# A nanobody against a helix-turn-helix protein

Our target is a helix-turn-helix protein, or possibly one domain of it. Its site combines a glutamate-rich helix, neighbouring helical surfaces and loops with exposed backbone.

Target sequence: MTPANRRSADASVIAAIHHPLRRRLIDLLGVDGPATASRLAEATGELVGNVSHHLKVLAAAGVIEEAPELAKNRRERWWRAAKASYSWSIADAEGDPAGELVAATAEEANLAHHEAKVRQWFDRRREYGEPWLRAAFSTESWVTLTPERLEELGTRMGELIQEYVDNPSDGDDARTVFVFAHAVPARP

Starting nanobody: QVQLVESGGALVQPGGSLRLSCAASGFTVRINTMRWYRQAPGKEREWVAGIYATGSRTKYEDSVKGRFTISRDDARNTVYLQMNSLKPEDTAVYYCAKVRYGWIGPYVDYWGQGTQVTVSS

Structure prediction before any mutation:
């Protein structure tokens, strides 16, 4: 007899995910699919040796895995995001002071990452042109919800976003778009 | 406390049918993404089927399409997996899962304890 289990990442896994270069590597593998360290180094502007090191840290944390079946020869190492069937979680610590500090640090880093993408857009939006200036958006509302209703909102937003993730646009004018949402209790 | 309790696993002959149940407590199934996974001996746990909160949409892994149907009963707060035309390859422990949309896409928030399905002549 076993109650429902919740999987949570330990502090070392959370730290592995929230390093700036490692976050970029995770994002690139998710967006572009499997890749070699050389291709990832080219995409990031980093040295291959540095990229290879960080890929190994991510693999040790179980976030990515090798894809040897894609290698054309023994010198070529391919990497991919781990399968989504046991997706990673950055869980809040549950009564562990050290774990609470790590989780709080990760939450701050995550917020900074989201802000950085919006600021990147502010700095570069003229490079994208008029249709993108009109399509990009931000929205906000004050809503009154119970915890259950907030959970429902989060689920429906996640399902909606996932539909676009699963059905990407193709064509010369398609661009990668970063989408995030935060909904938290707050006071005006 | 969140609990997911699977039942209905059994030994069945090839071509037979089973219905698995997942009784949930501590949260409302209707407003959550729910999934079934399975794990054969010596293999990694794999996704089988999902039912979404929005529109009660369903999705299936290719090898079970047309044979398996995920559904839910909102009044009983229970998710089902109807399995027809069972094959020996379907032998596995089947797990019910509650999904959460988190920092890097969706992940399993809570797992059930699992129920054994064995398809053998």
């Amino acid at each position: 007899m076993t109650p429902a289990n919740r999987r949570s990442a330990d502090a070392s896994v959370i730290a592995a995910i929230h390093h700036p270069l490692r976050r970029r590597l995770i994002d690139l593998l998710g967006v572009d699919g499997p890749a070699t360290a050389s291709r990832l180094a080219e995409a990031t502007g980093e040295l291959v040796g540095n990229v290879s090191h960080h890929l190994k840290v991510l693999a040790a944390a179980g976030v990515i895995e090798e894809a040897p079946e894609l290698a054309k020869n023994r010198r070529e190492r391919w990497w991919r995001a781990a399968k989504a069937s046991y997706s990673w979680s950055i869980a809040d610590a549950e009564g562990d002071p050290a774990g609470e500090l790590v989780a709080a640090t990760a939450e701050e880093a995550n917020l900074a990452h989201h802000e950085a993408k919006v600021r990147q857009w502010f700095d570069r939006r003229r490079e994208y042109g008029e249709p993108w200036l009109r399509a990009a958006f931000s929205t906000e509302s004050w809503v009154t919800l119970t915890p259950e209703r907030l959970e429902e909102l989060g689920t429906r937003m996640g399902e909606l976003i996932q539909e676009y993730v699963d059905n990407p646009s193709d064509g010369d004018d398609a661009r990668t778009v970063f989408v995030f949402a935060h909904a938290v209790p707050a006071r005006p | 406390q969140v609990q997911l309790v699977e039942s209905g696993g059994a030994l069945v002959q090839p071509g037979g049918s089973l219905r698995l149940s997942c009784a949930a407590s501590g949260f409302t199934v209707r407003i959550n993404t729910m999934r079934w996974y399975r794990q054969a001996p010596g293999k990694e746990r794999e996704w089988v089927a999902g039912i979404y909160a929005t529109g009660s949409r369903t999705k299936y892994e290719d090898s079970v399409k047309g044979r398996f149907t995920i559904s839910r009963d909102d009044a009983r707060n229970t998710v089902y997996l109807q399995m027809n035309s069972l094959k020996p390859e379907d032998t596995a422990v089947y797990y019910c899962a509650k999904v959460r949309y988190g920092w890097i896409g969706p992940y399993v928030d809570y797992w059930g304890q699992g129920t054994q399905v064995t398809v053998s002549s």

Numbering runs sequentially along each chain, without an antibody scheme. Every structure and outcome here is computed, and none is measured in the laboratory.

At the start, the binder's CDR1 and CDR2 loops face the acidic helix, with T33, A53 and T54 hydrogen bonding to target E159. CDR3 lays Y101 on that helix and also reaches the target loops around R6 and S87. Each round makes swaps in the parent sequence, meaning the best design so far.

## The acidic helix and nearby loops

Do T33N, R100Q and Y110Q improve the fit to the target? No, predicted binding worsens. In the parent, binder T33 bonds to target E159, Y110 rests against target A4 and R6, and R100 lies near that same positive R6. Removing this repulsion might help, but apparently not enough to offset the other swaps. The variant cannot be placed reliably, so its contacts are unknown.

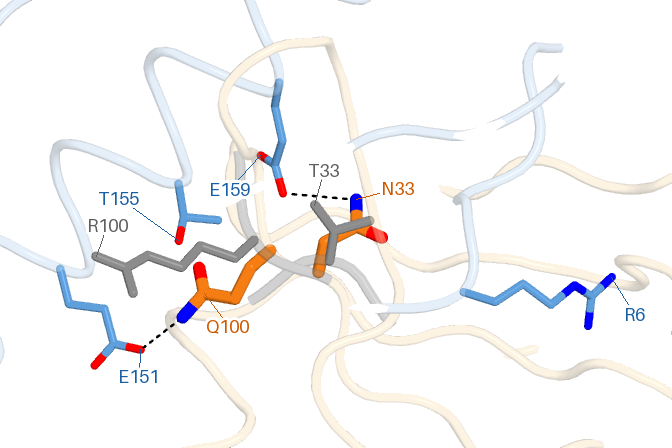
T33N and R100Q with target R6, E151, T155 and E159; close-ups show old side chains in gray, new ones in orange and target residues in blue. These views use one predicted model apiece and draw its polar contacts as dashes; a bond that most other predictions lack is treated as absent in the text.

Suppose a colleague thinks Y107Q weakens binding: would you agree? No, predicted binding is comparable, and the parent stays. The CDR3 tyrosine lies against target S87 and S89, whereas glutamine leans on target Y86. Binder I31 also gains a backbone hydrogen bond to target T155, and the exchange seems roughly even.

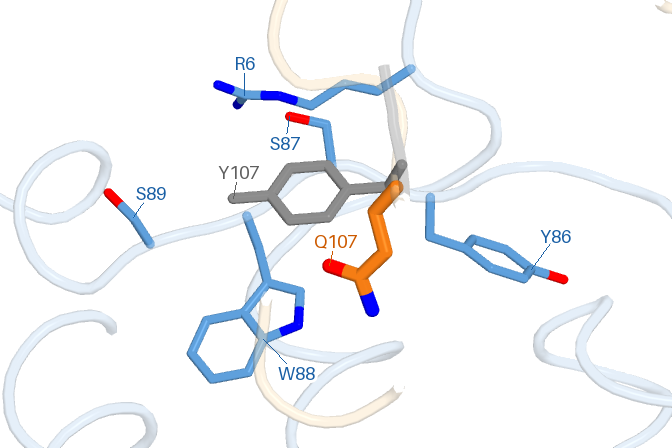
Y107Q with target R6, Y86, S87, W88 and S89.

Would you expect I31K, T33N and R35M to destabilise the complex? Yes, it is predicted to be far less stable, with no dependable pose. In the parent's CDR1, I31 sits against target E148 and E152, T33 bonds to target E159, and R35 grazes target A84. Lysine looks suited to glutamates, but the shapes of isoleucine and threonine may matter more than added charge there.

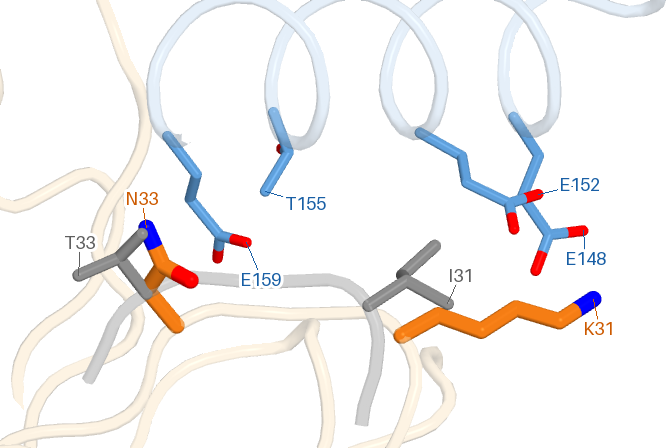
I31K and T33N with target E148, E152, T155 and E159.

Do R57K, I104P and Y110R make the binder stickier? Yes, it is predicted to be stickier, and all three enter the parent sequence. In CDR2, K57 only brushes target E163, where arginine makes a salt bridge. In CDR3, position 104 trades a faint touch on target I17 for one on I26, and position 110 lets go of target A4 and R6.

As the pose shifts, binder W103 reaches target I26 and the I31 backbone bonds to target T155, while D109 loses its salt bridge to target R6. Proline may usefully stiffen the loop, but the swapped residues' own contacts do not explain the gain.

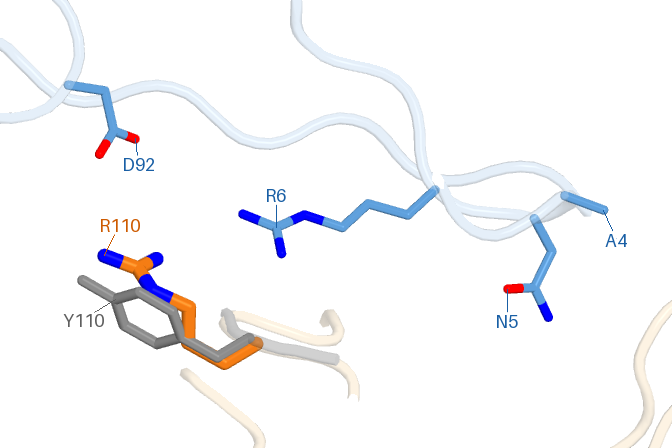
Y110R with target A4, N5, R6 and D92.

## The aromatic residues of CDR3

Could N32H, W103F and Y107F boost affinity? No, predicted binding stays level, and none is kept. Binder H32 lies against target E151 instead of hydrogen bonding to it. In a shifted pose, F103 retains target I17, R23 and I26 but gives up W88 and the bond to D27, for which it has no donor. Binder F107 moves from target S87 to W88, perhaps compensating.

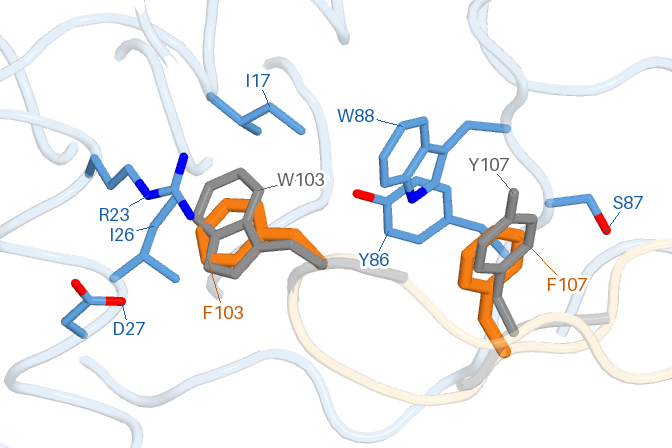
W103F and Y107F with target I17, R23, I26, D27, S87 and W88.

Does Y107Q improve complementarity in this newer parent? No, modelled binding is about the same, and tyrosine stays. Glutamine keeps contact with target S87, meets Y86 and bonds to its backbone, while binder R110 gains a salt bridge to target D92. Such polar contacts may only repay the cost of shedding water.

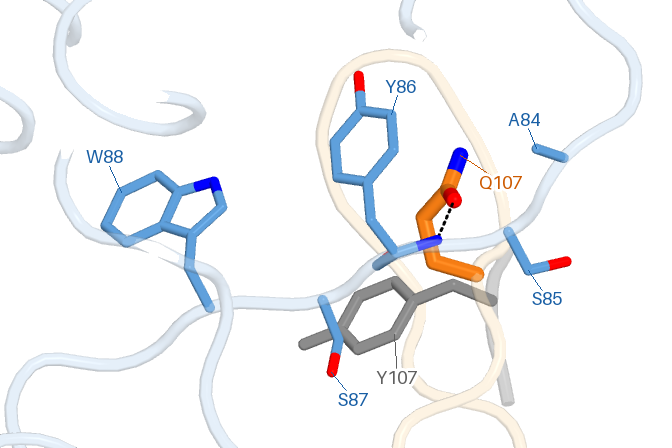
Y107Q with the target stretch from A84 to W88.

Is it true, as a colleague suggests, that Y101V, W103Y and R110N bind more poorly than the parent? Yes, the prediction agrees. Binder Y101 spans target T155, G158 and E159, but valine reaches only G158. Binder Y103 keeps a bond to target D27 without tryptophan's broader packing, and position 110 still has no steady partner. The pose moves, taking binder P106 off target Q162 and Y107 off target S87. Reduced packing is a plausible cause.

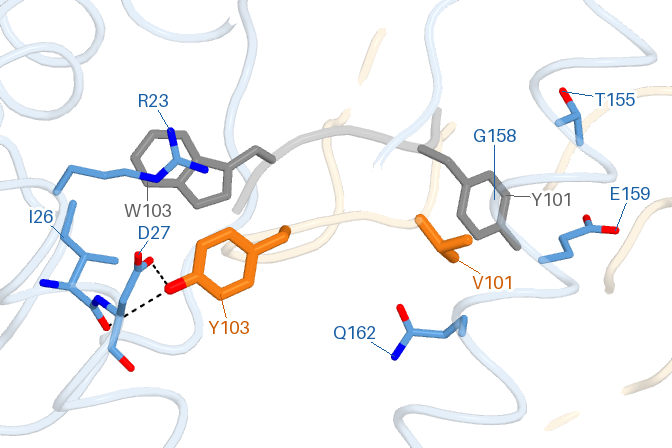
W103Y and Y101V with target R23, D27, T155, G158 and E159.

Should N32H, R100V and G105F destabilise the complex? No, it is predicted to be more stable, and all three are carried forward. Binder H32 again exchanges a hydrogen bond for packing on target E151, and neither residue at 100 has a steady partner. F105 reaches target V63, a nonpolar contact that glycine lacks. The pose adjusts so that binder Y101 also covers target Q162, although K98 loses its salt bridge to target E151 and Y107 leaves target S87. The added packing may outweigh these losses, but no single swap can take the credit.

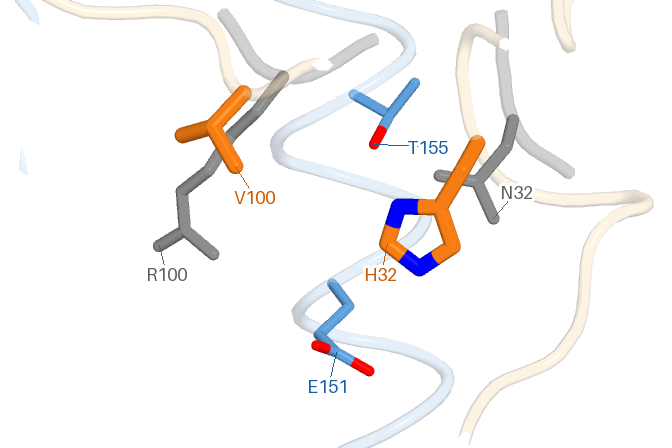
N32H and R100V with target E151 and T155.

Do T28R, P104M and F105Q give a stickier binder? No, it is predicted to be less sticky. Binder T28 hydrogen bonds to target E148, which arginine scarcely touches despite its opposite charge. M104 keeps target I26 but loses W88, and Q105 leaves target V63 for hydrogen bonds with A84 and S85. In the altered pose, binder W103 gains target W88 but loses H18 and its bond to D27. New framework contacts near the target's N-terminus seem not to compensate.

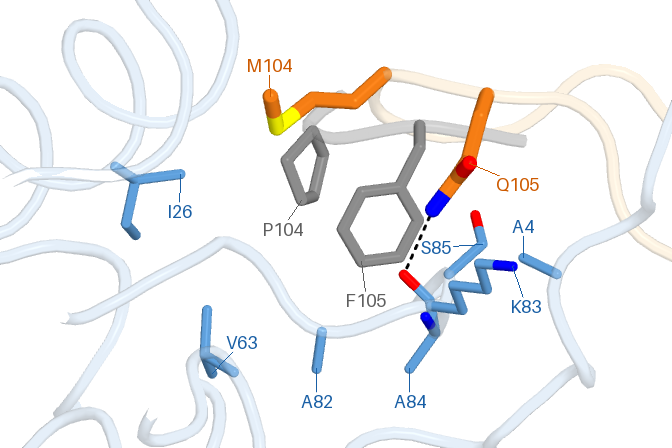
F105Q and P104M with target A4, I26, V63, A84 and S85.

## The CDR3 tip and target I17, H18 and R23

Could W103Y alone raise affinity? Yes, predicted binding improves, and the swap joins the parent sequence. Tyrosine keeps tryptophan's packing against target I17, H18 and R23, gives up I26 and D27, and hydrogen bonds to the backbone of I17. A smaller ring tipped with a hydroxyl appears to suit this spot. Context probably matters, since the same swap with Y101V and R110N, in an earlier parent, bonds to target D27 instead.

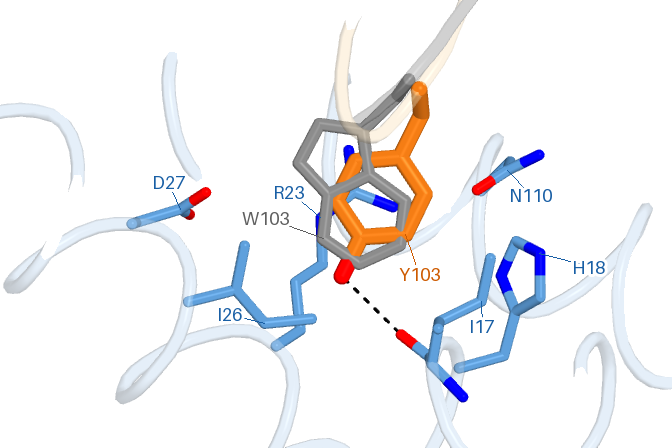
W103Y with target I17, H18, R23, I26 and D27.

Do R35H, Y103W and R110S make the surfaces fit better? No, computed binding worsens. Binder position 35 has no steady contact either way, and S110 just brushes target R6, removing a nearby like charge. Tryptophan regains target I26 and D27 but forfeits the bond to I17. The parent's backbone pairing between binder V108 and target W88 also disappears, so lost bonds to target backbone may be the cost.

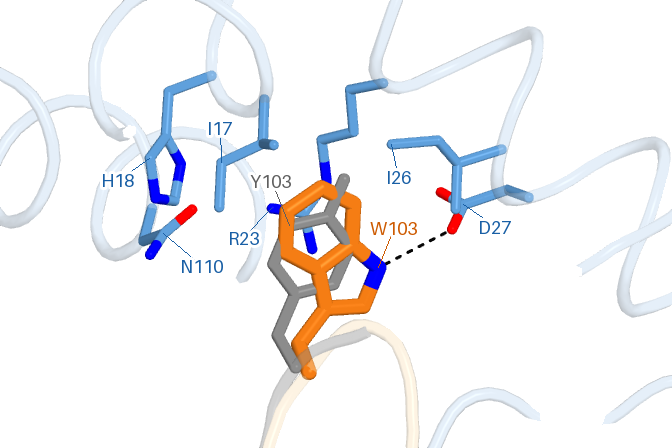
Y103W with target I17, H18, R23, I26 and D27.

A colleague expects Y101W, Y103F and F105L to weaken binding; does that hold? Yes, predicted binding is far weaker. Binder W101 covers the same helix residues as tyrosine. F103, lacking the hydroxyl, leaves target I17 and H18 and lies against R23 and I26, while L105 exchanges a faint touch on target V63 for equally faint ones along A82 to A84. The shifted pose separates binder P106 from target Q162, and Y107 and V108 from target W88, suggesting that much of CDR3 is unseated.

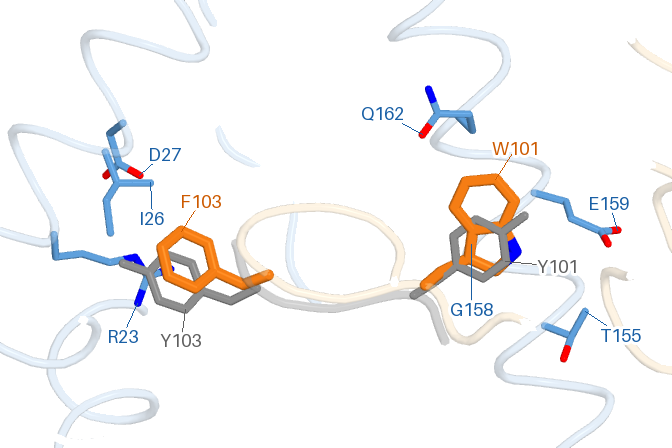
Y103F and Y101W with target R23, I26, T155, G158, E159 and Q162.

Would Y103Q, P104Y and Y107F loosen the complex? Yes, the predicted loss is large. Binder Q103 leaves the target I17 patch to bond with target N110, while Y104 moves to target I17 and F107 to target S85, Y86 and S87. Binder positions 104, 107 and 108 thus all lose their hold on target W88. A tyrosine one position along apparently cannot stand in for the parent's arrangement.

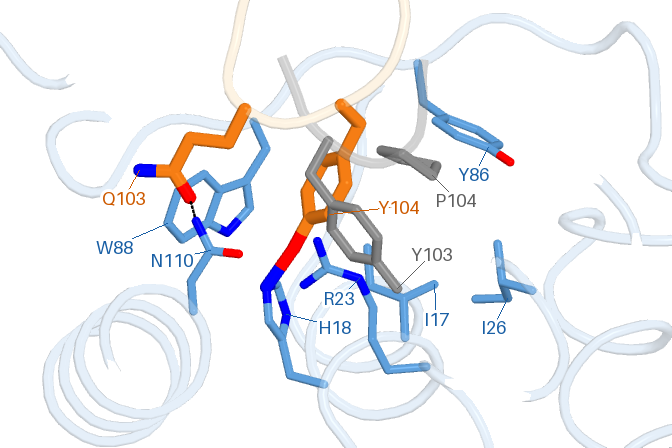
Y103Q and P104Y with target I17, H18, R23, W88 and N110.

## The flanks of CDR3 and their link to the tip

Does R110W make the binder stickier? No, less sticky by prediction. Locally it looks attractive: tryptophan removes a positive charge near target R6 and settles against N5 and R6, while binder D109 regains its salt bridge there. Yet binder Y103 loses target H18 and its bond to I17, bonding instead to target D27 and the R23 backbone. This lone swap suggests that a gain at the loop's base can cost more at its tip.

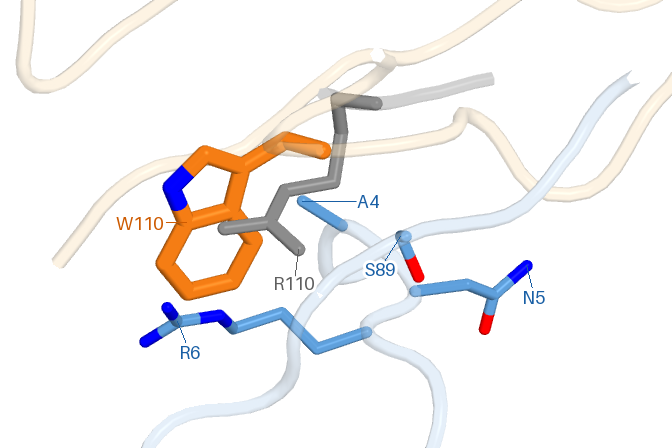
R110W with target A4, N5, R6 and S89.

Could A53V, Y101H and D109P strengthen binding? No, it is predicted to fall sharply. Binder V53 touches target E159 but lacks alanine's backbone bond to it. H101 keeps target G158 and bonds to Q162, leaving T155 and E159. Binder position 109 has no steady contact before or after, though proline could bend the strand. The pose changes, and the bonds from binder Y103 to target I17 and V108 to target W88 both vanish.

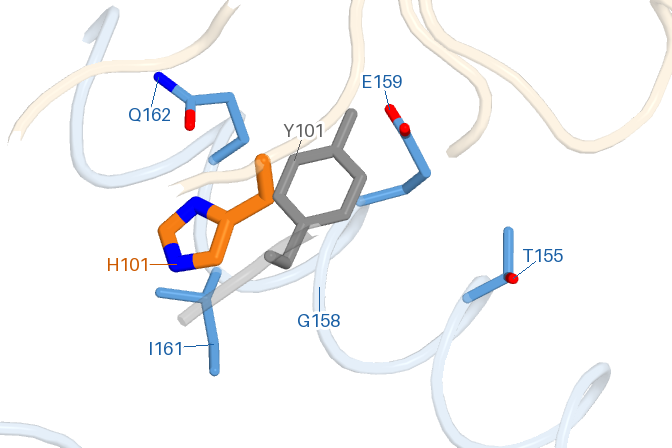
Y101H with target T155, G158, E159, I161 and Q162.

Do T28N, Y101L and V108W improve complementarity? No, modelled binding is much worse, and no trustworthy pose emerges. In the parent, binder T28 bonds to target E148, Y101 lies along the acidic helix, and V108 pairs with the backbone of target W88. Leucine may cover the helix poorly and tryptophan may crowd the pairing, but both ideas are conjecture.

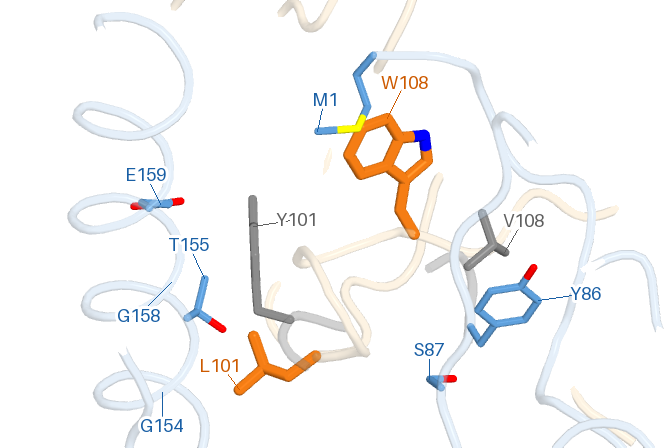
Y101L and V108W with target Y86, S87, T155, G158 and E159.

Would you side with a colleague who expects poorer binding from V100R, Y103W and P104I? Yes, predicted binding is far poorer. Binder position 100 remains without a steady partner. W103 moves to target I90 and A106, while I104 takes its place against target I17 and R23, giving up proline's contact with W88. Binder Y101 and P106 lose target Q162, and V108 loses its backbone pairing. A bulkier ring without the adjacent proline may favor a different loop shape.

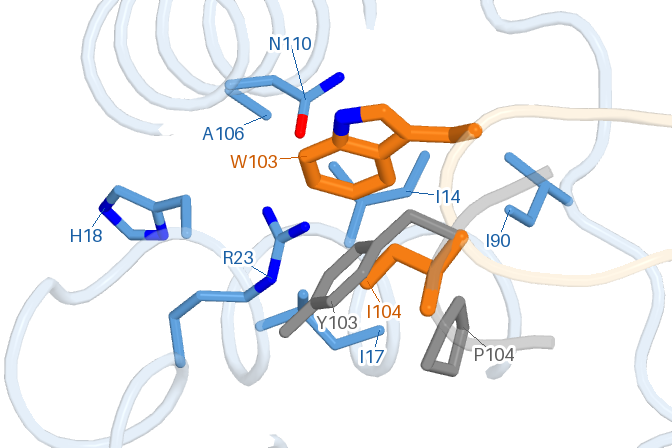
Y103W and P104I with target I17, H18, R23, I90 and A106.

## The whole interface

The best design carries N32H, R57K, R100V, W103Y, I104P, G105F and Y110R. It is predicted to bind far better than the start, with moderate confidence in the modelled interface.

Final sequence: QVQLVESGGALVQPGGSLRLSCAASGFTVRIHTMRWYRQAPGKEREWVAGIYATGSKTKYEDSVKGRFTISRDDARNTVYLQMNSLKPEDTAVYYCAKVVYGYPFPYVDRWGQGTQVTVSS

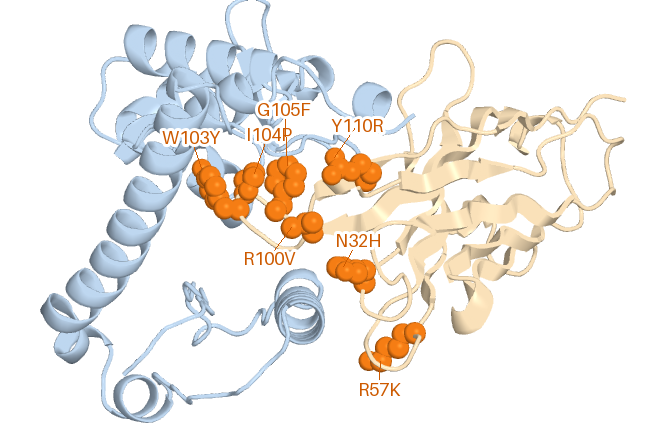
The final complex, with the target pale blue, the binder pale orange and side chains that differ from the start as orange spheres.

So what does this target want? Along the acidic helix, the predictions favor compact binder residues: T28 bonding to target E148, I31 against target E148 and E152, and T33, A53 and T54 around target E159. K57 pairs with target E163. Binder Y101 supplies a flat ring over target G158, and every variant replacing it fares worse, though always alongside other swaps.

At the CDR3 tip, they favor tyrosine at 103 bonding to the backbone of target I17, the only gain isolated to one swap. They also favor keeping binder P104 and Y107 against target W88, V108 paired with its backbone, and P106 on target Q162.

The predictions discourage adding positive residues simply because the helix is acidic, putting tryptophan at binder position 110, and collecting local contacts at the price of displacing CDR3.